The binder covers a largely hydrophobic surface of protein adenylyltransferase, where a strand and neighboring helices expose isoleucine, leucine and valine side chains beside a rim of charged residues. It is a helical minibinder of 65 residues and makes most of its starting contacts through helix 1.

Target sequence: MKTLNEIKKILLEHKQELKEKYKVKSIAIFGSYARGEQTEKSDIDILVEFYEPIGLKIVDLRDYLEEILNIKVDLITKNSIQNPYIKKSIEEDLIYV

Starting binder: SDSLMMRRFKAARRATFEVAEEVKRRAAEEGLSKQGDRELVFKVARKKAKATGLNLPPFVPQFFN

This is the structural model for those sequences.
Amino acid sequence: MKTLNEIKKILLEHKQELKEKYKVKSIAIFGSYARGEQTEKSDIDILVEFYEPIGLKIVDLRDYLEEILNIKVDLITKNSIQNPYIKKSIEEDLIYV
Amino acid sequence: SDSLMMRRFKAARRATFEVAEEVKRRAAEEGLSKQGDRELVFKVARKKAKATGLNLPPFVPQFFN
Repeated sequence: MKTLNEIKKILLEHKQELKEKYKVKSIAIFGSYARGEQTEKSDIDILVEFYEPIGLKIVDLRDYLEEILNIKVDLITKNSIQNPYIKKSIEEDLIYV
Repeated sequence: SDSLMMRRFKAARRATFEVAEEVKRRAAEEGLSKQGDRELVFKVARKKAKATGLNLPPFVPQFFN
């Protein structure tokens, strides 16, 4: 089970490729990993924002993140959050990389 | 320790990725060169929403905006 600091290090090491290949403008961790409440079975919650829409390449991005982290990824885009209660809950935990 | 609302939101997110994976698979099988075929996305998303009871609108914006 990886710690928050280990995950941040991996994401930081790959940040240029995330930007260049996947058009990632910002990337953040939230949920159980951000709160230190994760278990060995926990998916990691990741919020992304893009410079431009990437369409179905978002599947490739999720797979890439799962590969470099070796953790199942629950990937959420900033533009897909329409419920203000969900948005507020996510924003309370955010840890940007 | 997610709320019920957050758990449902995350389930809809996961279903969205299942739709995207199915669309990519079908596009490849049919020889379609266009990524993100909107009609195919809606068709697959509607079928998935029926099977799971999840709200269809959360599936769509992620692919096009």

All structures and outcomes here are computed rather than measured, so every effect on binding is a prediction. Each round modifies the best design so far and is compared with it. Changed positions belong to the binder, and the residues they touch belong to the target.

## Round 1: Ser1Lys and Met6Glu

The terminal Ser1 grazes Arg35 and Glu37, while Met6 in helix 1 rests on Ile86 and Ile90. The pair appears inconsequential for predicted binding and is not kept. Lys1 finds no stable partner. Glu6 keeps Ile86 and hydrogen bonds to Ser89, perhaps offsetting the loss of Ile90.

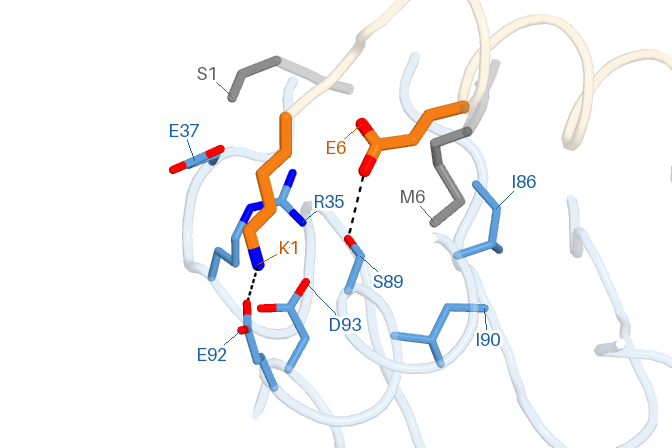
Met6Glu and Ser1Lys near Arg35, Ile86 and Ser89, with old side chains gray, new ones orange and target residues blue. Here and below, any dashes link polar atoms that lie close in one sampled model; the discussion ignores those that don't recur across predictions.

## Round 2: Met5Tyr and Val23Leu

In helix 1, Met5 lies against Tyr85 and Ile86, and Val23 against Leu56. Under these changes, predicted affinity moves downward, and both are dropped. Tyr5 only brushes Ile86 and Leu23 only brushes Leu56, suggesting that the larger side chains fit less well.

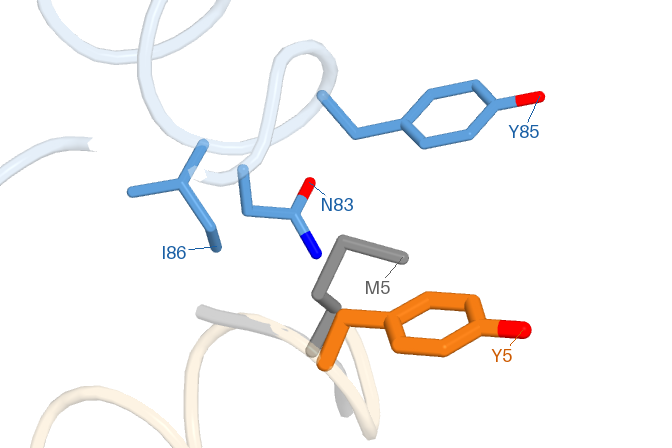
Met5Tyr beside target Tyr85 and Ile86.

## Round 3: Arg13Met and Ala20Gly

Midway along helix 1, Arg13 leans on Ile76 of the target strand, and Ala20 skims Leu56 and Val59. The model says the pair strengthens the interface, so both carry forward. Met13 touches Ser80 as well as Ile76, while Gly20 stays in light contact. Less bulk may help the helix settle, though neither change is tested alone.

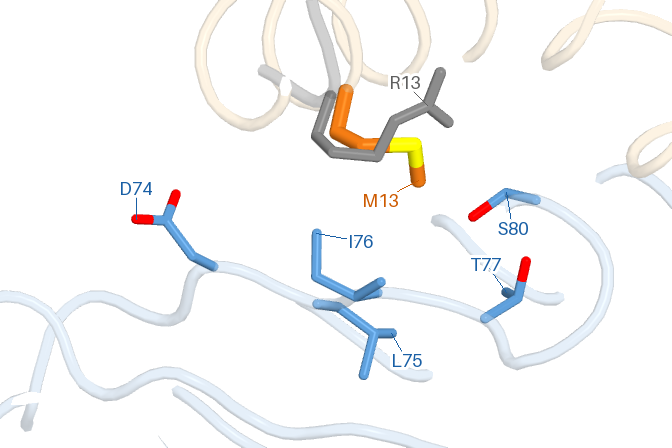
Arg13Met beside target Ile76 and Ser80.

## Round 4: Met5Leu and Met13Arg

Met5 now contacts Ile86, and Met13 spans Ile76 and Ser80. The computed verdict is reduced binding, and neither change stays. Leu5 retains Ile86. Arg13 keeps Ile76 and hydrogen bonds to the Leu75 backbone but gives up Ser80. As in round 3, arginine may be too bulky here.

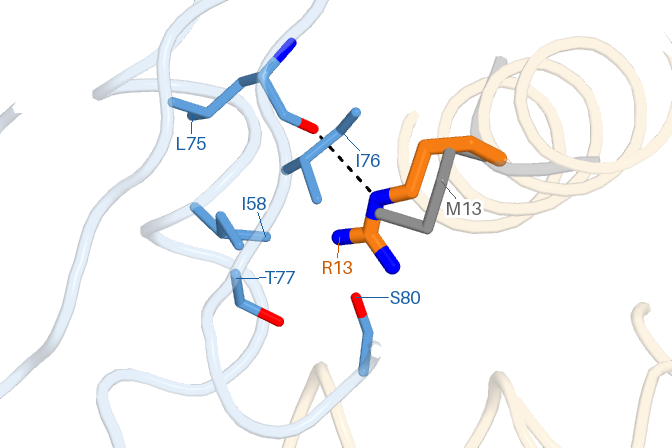
Met13Arg beside target Leu75, Ile76 and Ser80.

## Round 5: Phe17Leu and Phe63Leu

Phe17 in helix 1 covers Ile58, Val59, Arg62 and Leu75, and Phe63 in helix 3 also meets Ile58. The prediction is a large gain, and both leucines are kept. Leu17 holds Ile58 and Arg62, Leu63 shifts to Leu56, and binder Phe9 gains Ser80 and Ile81. Removing two rigid rings from around Ile58 may let the whole binder seat better.

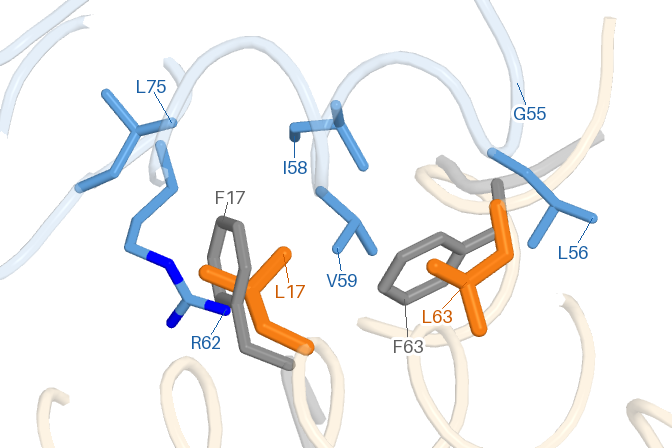
Phe17Leu and Phe63Leu around target Leu56, Ile58 and Arg62.

## Round 6: Met13Ala and Gly20Ala

Met13 sits on Ile76, and Gly20 lies lightly over Leu56 and Val59. The pair appears strongly detrimental to predicted binding and is discarded. Ala13 hardly reaches the strand, and Ala20 adds no firm contact. A gap over Ile76 is a plausible cause, though the restored methyl at position 20 may contribute.

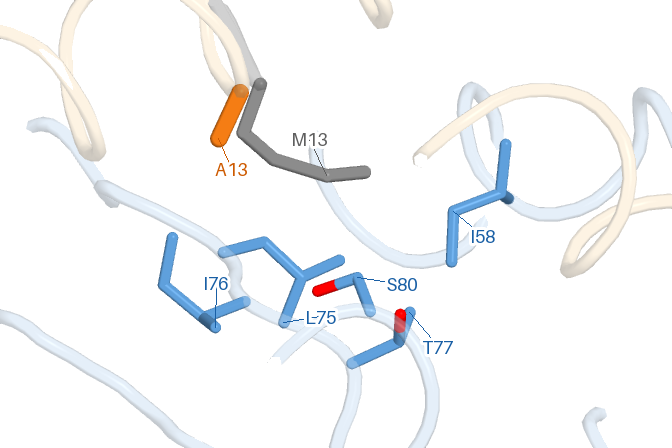
Met13Ala beside target Leu75 and Ile76.

## Round 7: Met6Leu and Leu17Phe

Met6 touches Ile86 and Ile90, and Leu17 touches Ile58 and Arg62. Modeled affinity moves downward, so the round 5 design stands. Leu6 loses Ile86. Phe17 regains Val59 and Leu75, but binder Gln62 loses its hydrogen bond to Thr77. The ring may add local contact at the expense of fit elsewhere.

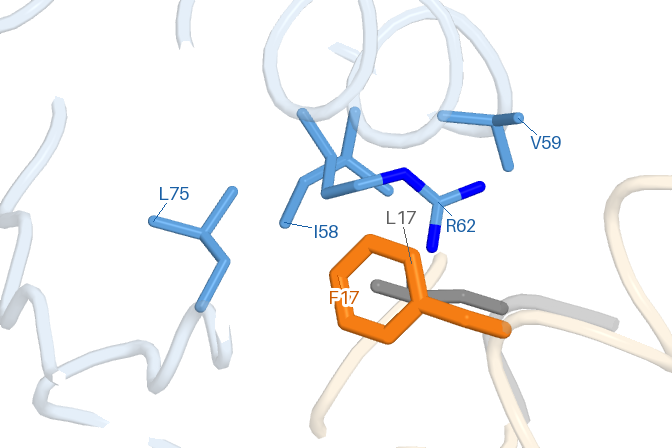
Leu17Phe among target Ile58, Val59, Arg62 and Leu75.

## Round 8: Val23Ile and Gln62Ser

Val23 just reaches Leu56. Gln62 in helix 3 hydrogen bonds to Thr77 and Asn79 and lies against Thr77 and Ser80. The model says the pair greatly weakens the interface, and it is dropped. Ile23 meets Leu56 as binder Leu63 loses it, and Ser62 only grazes Asn79. Serine is probably too short to replace glutamine's bonds.

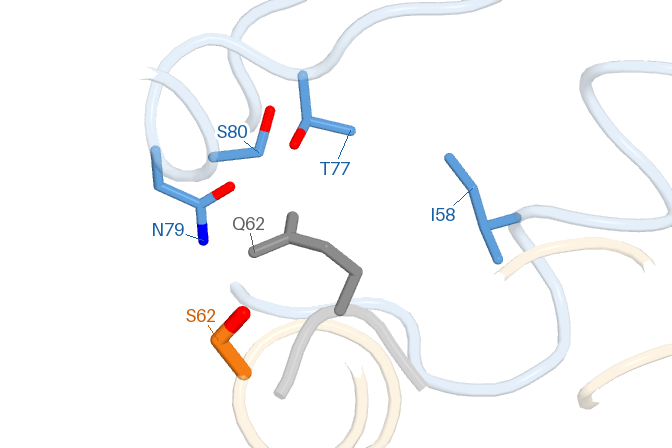
Gln62Ser beside target Thr77, Asn79 and Ser80.

## Round 9: Met13Ile and Asn65Glu

Met13 contacts Ile76, and the terminal Asn65 hydrogen bonds to the Gly55 backbone. The computed verdict is sharply reduced binding, and neither is kept. Ile13 still meets Ile76, while Glu65 bonds through its backbone to Asn79. Isoleucine's branching near the helix backbone or the shifted tail could be responsible.

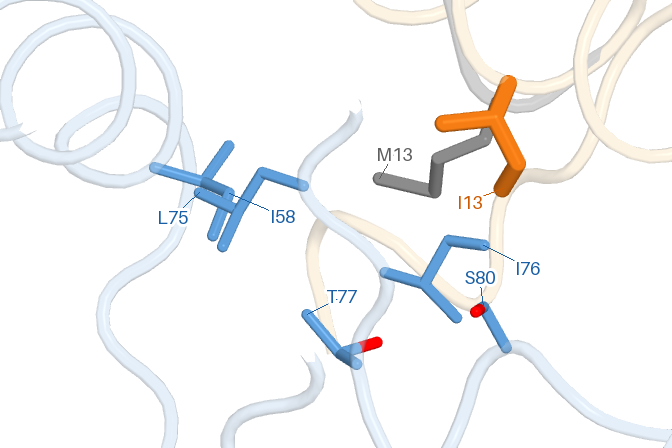
Met13Ile beside target Ile76 and Ser80.

## Round 10: Phe59Gln and Gln62Ser

In helix 3, Phe59 rests on Ser80, and Gln62 engages Thr77, Asn79 and Ser80. The prediction is a large loss, so both are discarded. Gln59 has no lasting contact, and Ser62 merely skims Gly55. Together with round 8, this suggests that the glutamine at 62 matters, without isolating it.

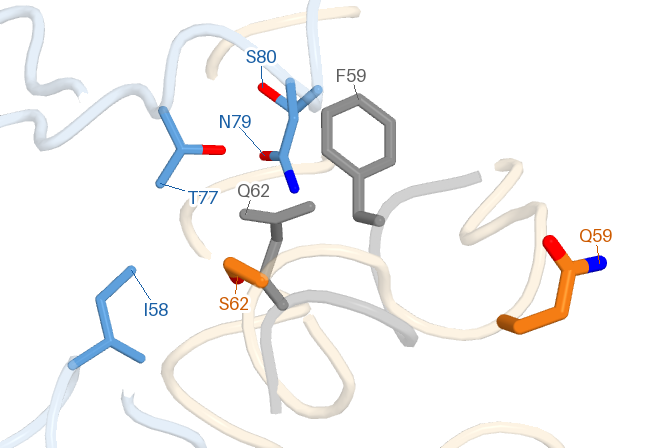
Phe59Gln and Gln62Ser near target Thr77, Asn79 and Ser80.

## Round 11: Met5Leu and Glu21Tyr

Met5 touches Ile86. Glu21 in helix 1 lies on Val59 and forms a salt bridge with Arg62, close to the like-charged Asp63. The pair appears detrimental to predicted binding and is dropped. Leu5 keeps Ile86 and Tyr21 keeps Val59, but the bridge disappears, which may cost more than relieving the repulsion saves.

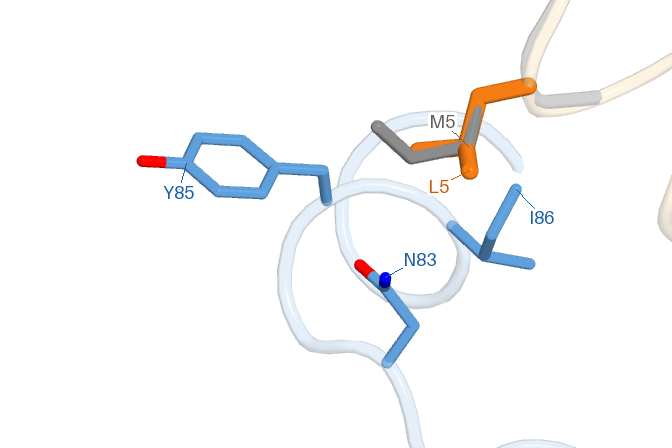
Met5Leu beside target Tyr85 and Ile86.

## Round 12: Glu21Val and Lys24Arg

Glu21 pairs with Arg62, while Lys24, a turn further along, crosses Leu56 and Val59 to pair with Asp60. Predicted affinity moves steeply downward, and neither change stays. Val21 touches only Val59, and Arg24 keeps Leu56 and Asp60 but leaves Val59. Binder Glu18 takes over the bridge to Arg62, apparently without making up for the disruption.

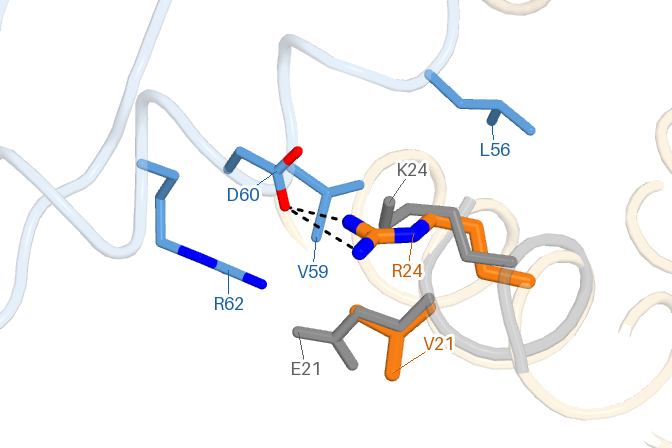
Glu21Val and Lys24Arg near target Val59, Asp60 and Arg62.

## Round 13: Arg14Ser and Pro58Arg

Arg14 in helix 1 forms a salt bridge with Asp74, and Pro58 in helix 3 brushes Gln82. The model says the pair weakens the interface considerably, so it is set aside. Ser14 has no steady partner, and Arg58 still only brushes Gln82. The lost charge pair is a likely cause, though replacing proline may also alter helix 3.

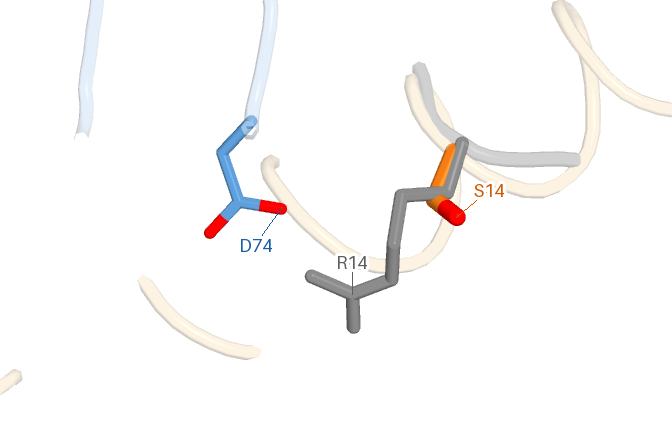
Arg14Ser beside target Asp74.

## Round 14: Phe9Asn and Pro58Leu

Phe9 in helix 1 nestles among Ile76, Ser80, Ile81 and Ile86, while Pro58 grazes Gln82. The computed verdict is greatly reduced binding, and both are dropped. Leu58 settles against Gln82, but Asn9 scarcely reaches the ring's former partners. A small polar amide probably leaves this hydrophobic site unfilled.

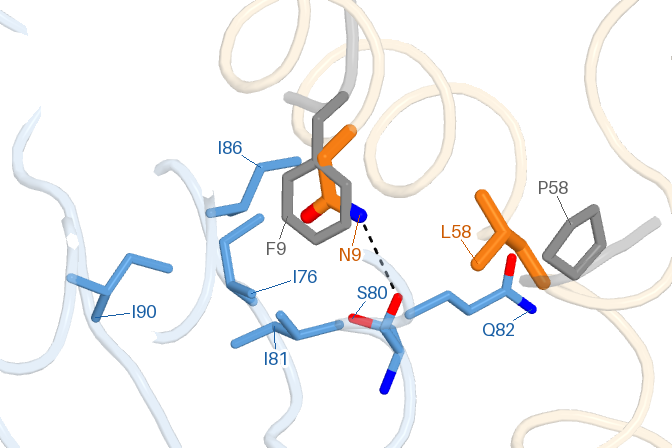
Phe9Asn and Pro58Leu near target Ile76, Ile81, Gln82 and Ile86.

## Round 15: Asp37Val and Phe64Leu

Asp37 in helix 2 has no stable target contact, and Phe64 in the tail skims Pro53 and Gly55. The prediction is a gain, and both carry forward. Val37 just reaches Leu56, and Leu64 keeps the same light contacts. These small differences do not explain the result.

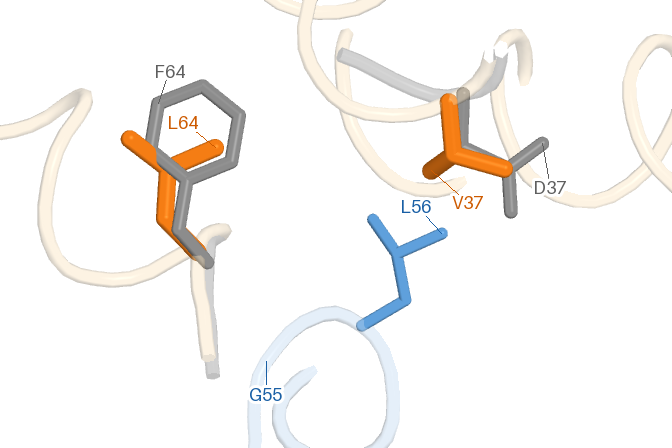
Asp37Val and Phe64Leu near target Gly55 and Leu56.

## Round 16: Lys24Tyr and Leu63Trp

Lys24 covers Leu56 and Val59 and pairs with Asp60, while Leu63 also meets Leu56. Expected affinity moves far downward, so the round 15 design stands. Tyr24 hydrogen bonds to Asp60 and the Leu56 backbone, and Trp63 adds Ile58. The lost salt bridge or crowding by the rings may outweigh these contacts.

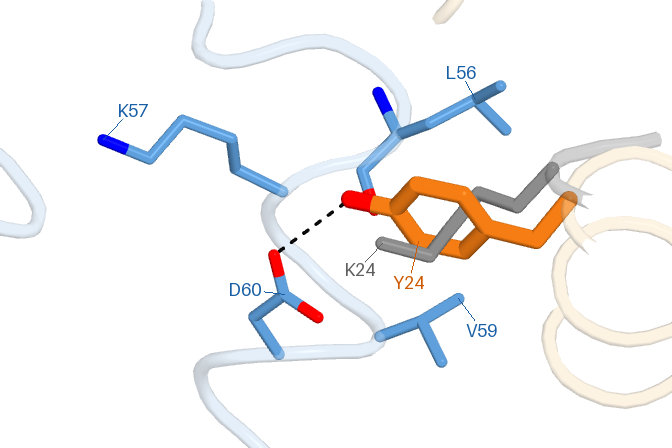
Lys24Tyr beside target Leu56, Val59 and Asp60.

## Round 17: Ser1Ala and Met13Asp

Ser1 lies loosely by Arg35 and Glu37, and Met13 rests on Ile76. The pair appears inconsequential for predicted binding and is not adopted. Ala1 stays peripheral, and Asp13 still contacts Ile76. Tolerance of aspartate suggests that size and shape matter more than hydrophobicity at position 13.

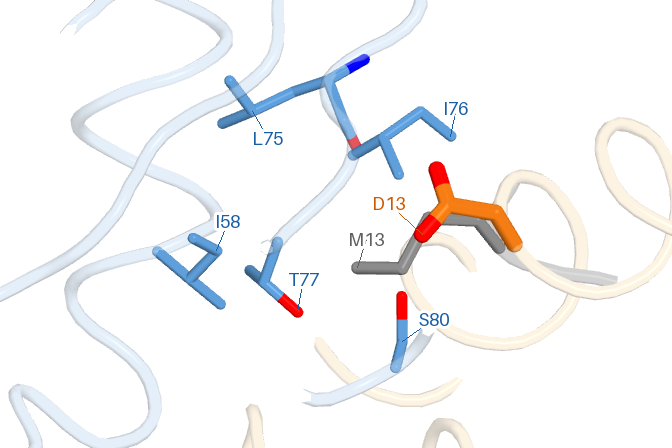
Met13Asp beside target Ile76 and Ser80.

## What the target favors

The best design overall comes from round 15. It carries Arg13Met, Phe17Leu, Ala20Gly, Asp37Val, Phe63Leu and Phe64Leu, and is predicted to bind far better than the start, with a confidently modeled interface.

Final binder: SDSLMMRRFKAAMRATLEVGEEVKRRAAEEGLSKQGVRELVFKVARKKAKATGLNLPPFVPQLLN

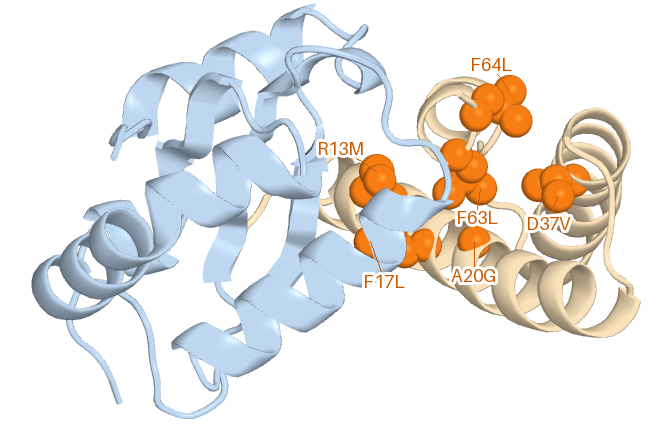
The final complex, with the target pale blue, the binder pale orange and side chains that differ from the start as orange spheres.

Because changes come in pairs, preferences at single positions are inferences. The predictions favor a hydrophobic face on helix 1, with Phe9 among the target's isoleucines, Met5 and Met6 on Ile86, and Leu17 on Ile58. Position 13 does best with methionine or aspartate against Ile76, whereas designs with arginine, alanine or isoleucine fare worse.

Around this face, the favored design matches charges: binder Lys10, Arg14, Glu21 and Lys24 pair with target Asp45, Asp74, Arg62 and Asp60, respectively, although Lys10 is never varied. From helix 3, it places Phe59 on Ser80, the long polar Gln62 on Thr77, and Leu63 on Leu56.

The predictions argue against shortening binder residues 9 or 62, removing the salt bridges, or placing aromatic rings at binder positions 17, 24 and 63, where extra bulk can add contacts without improving modeled binding.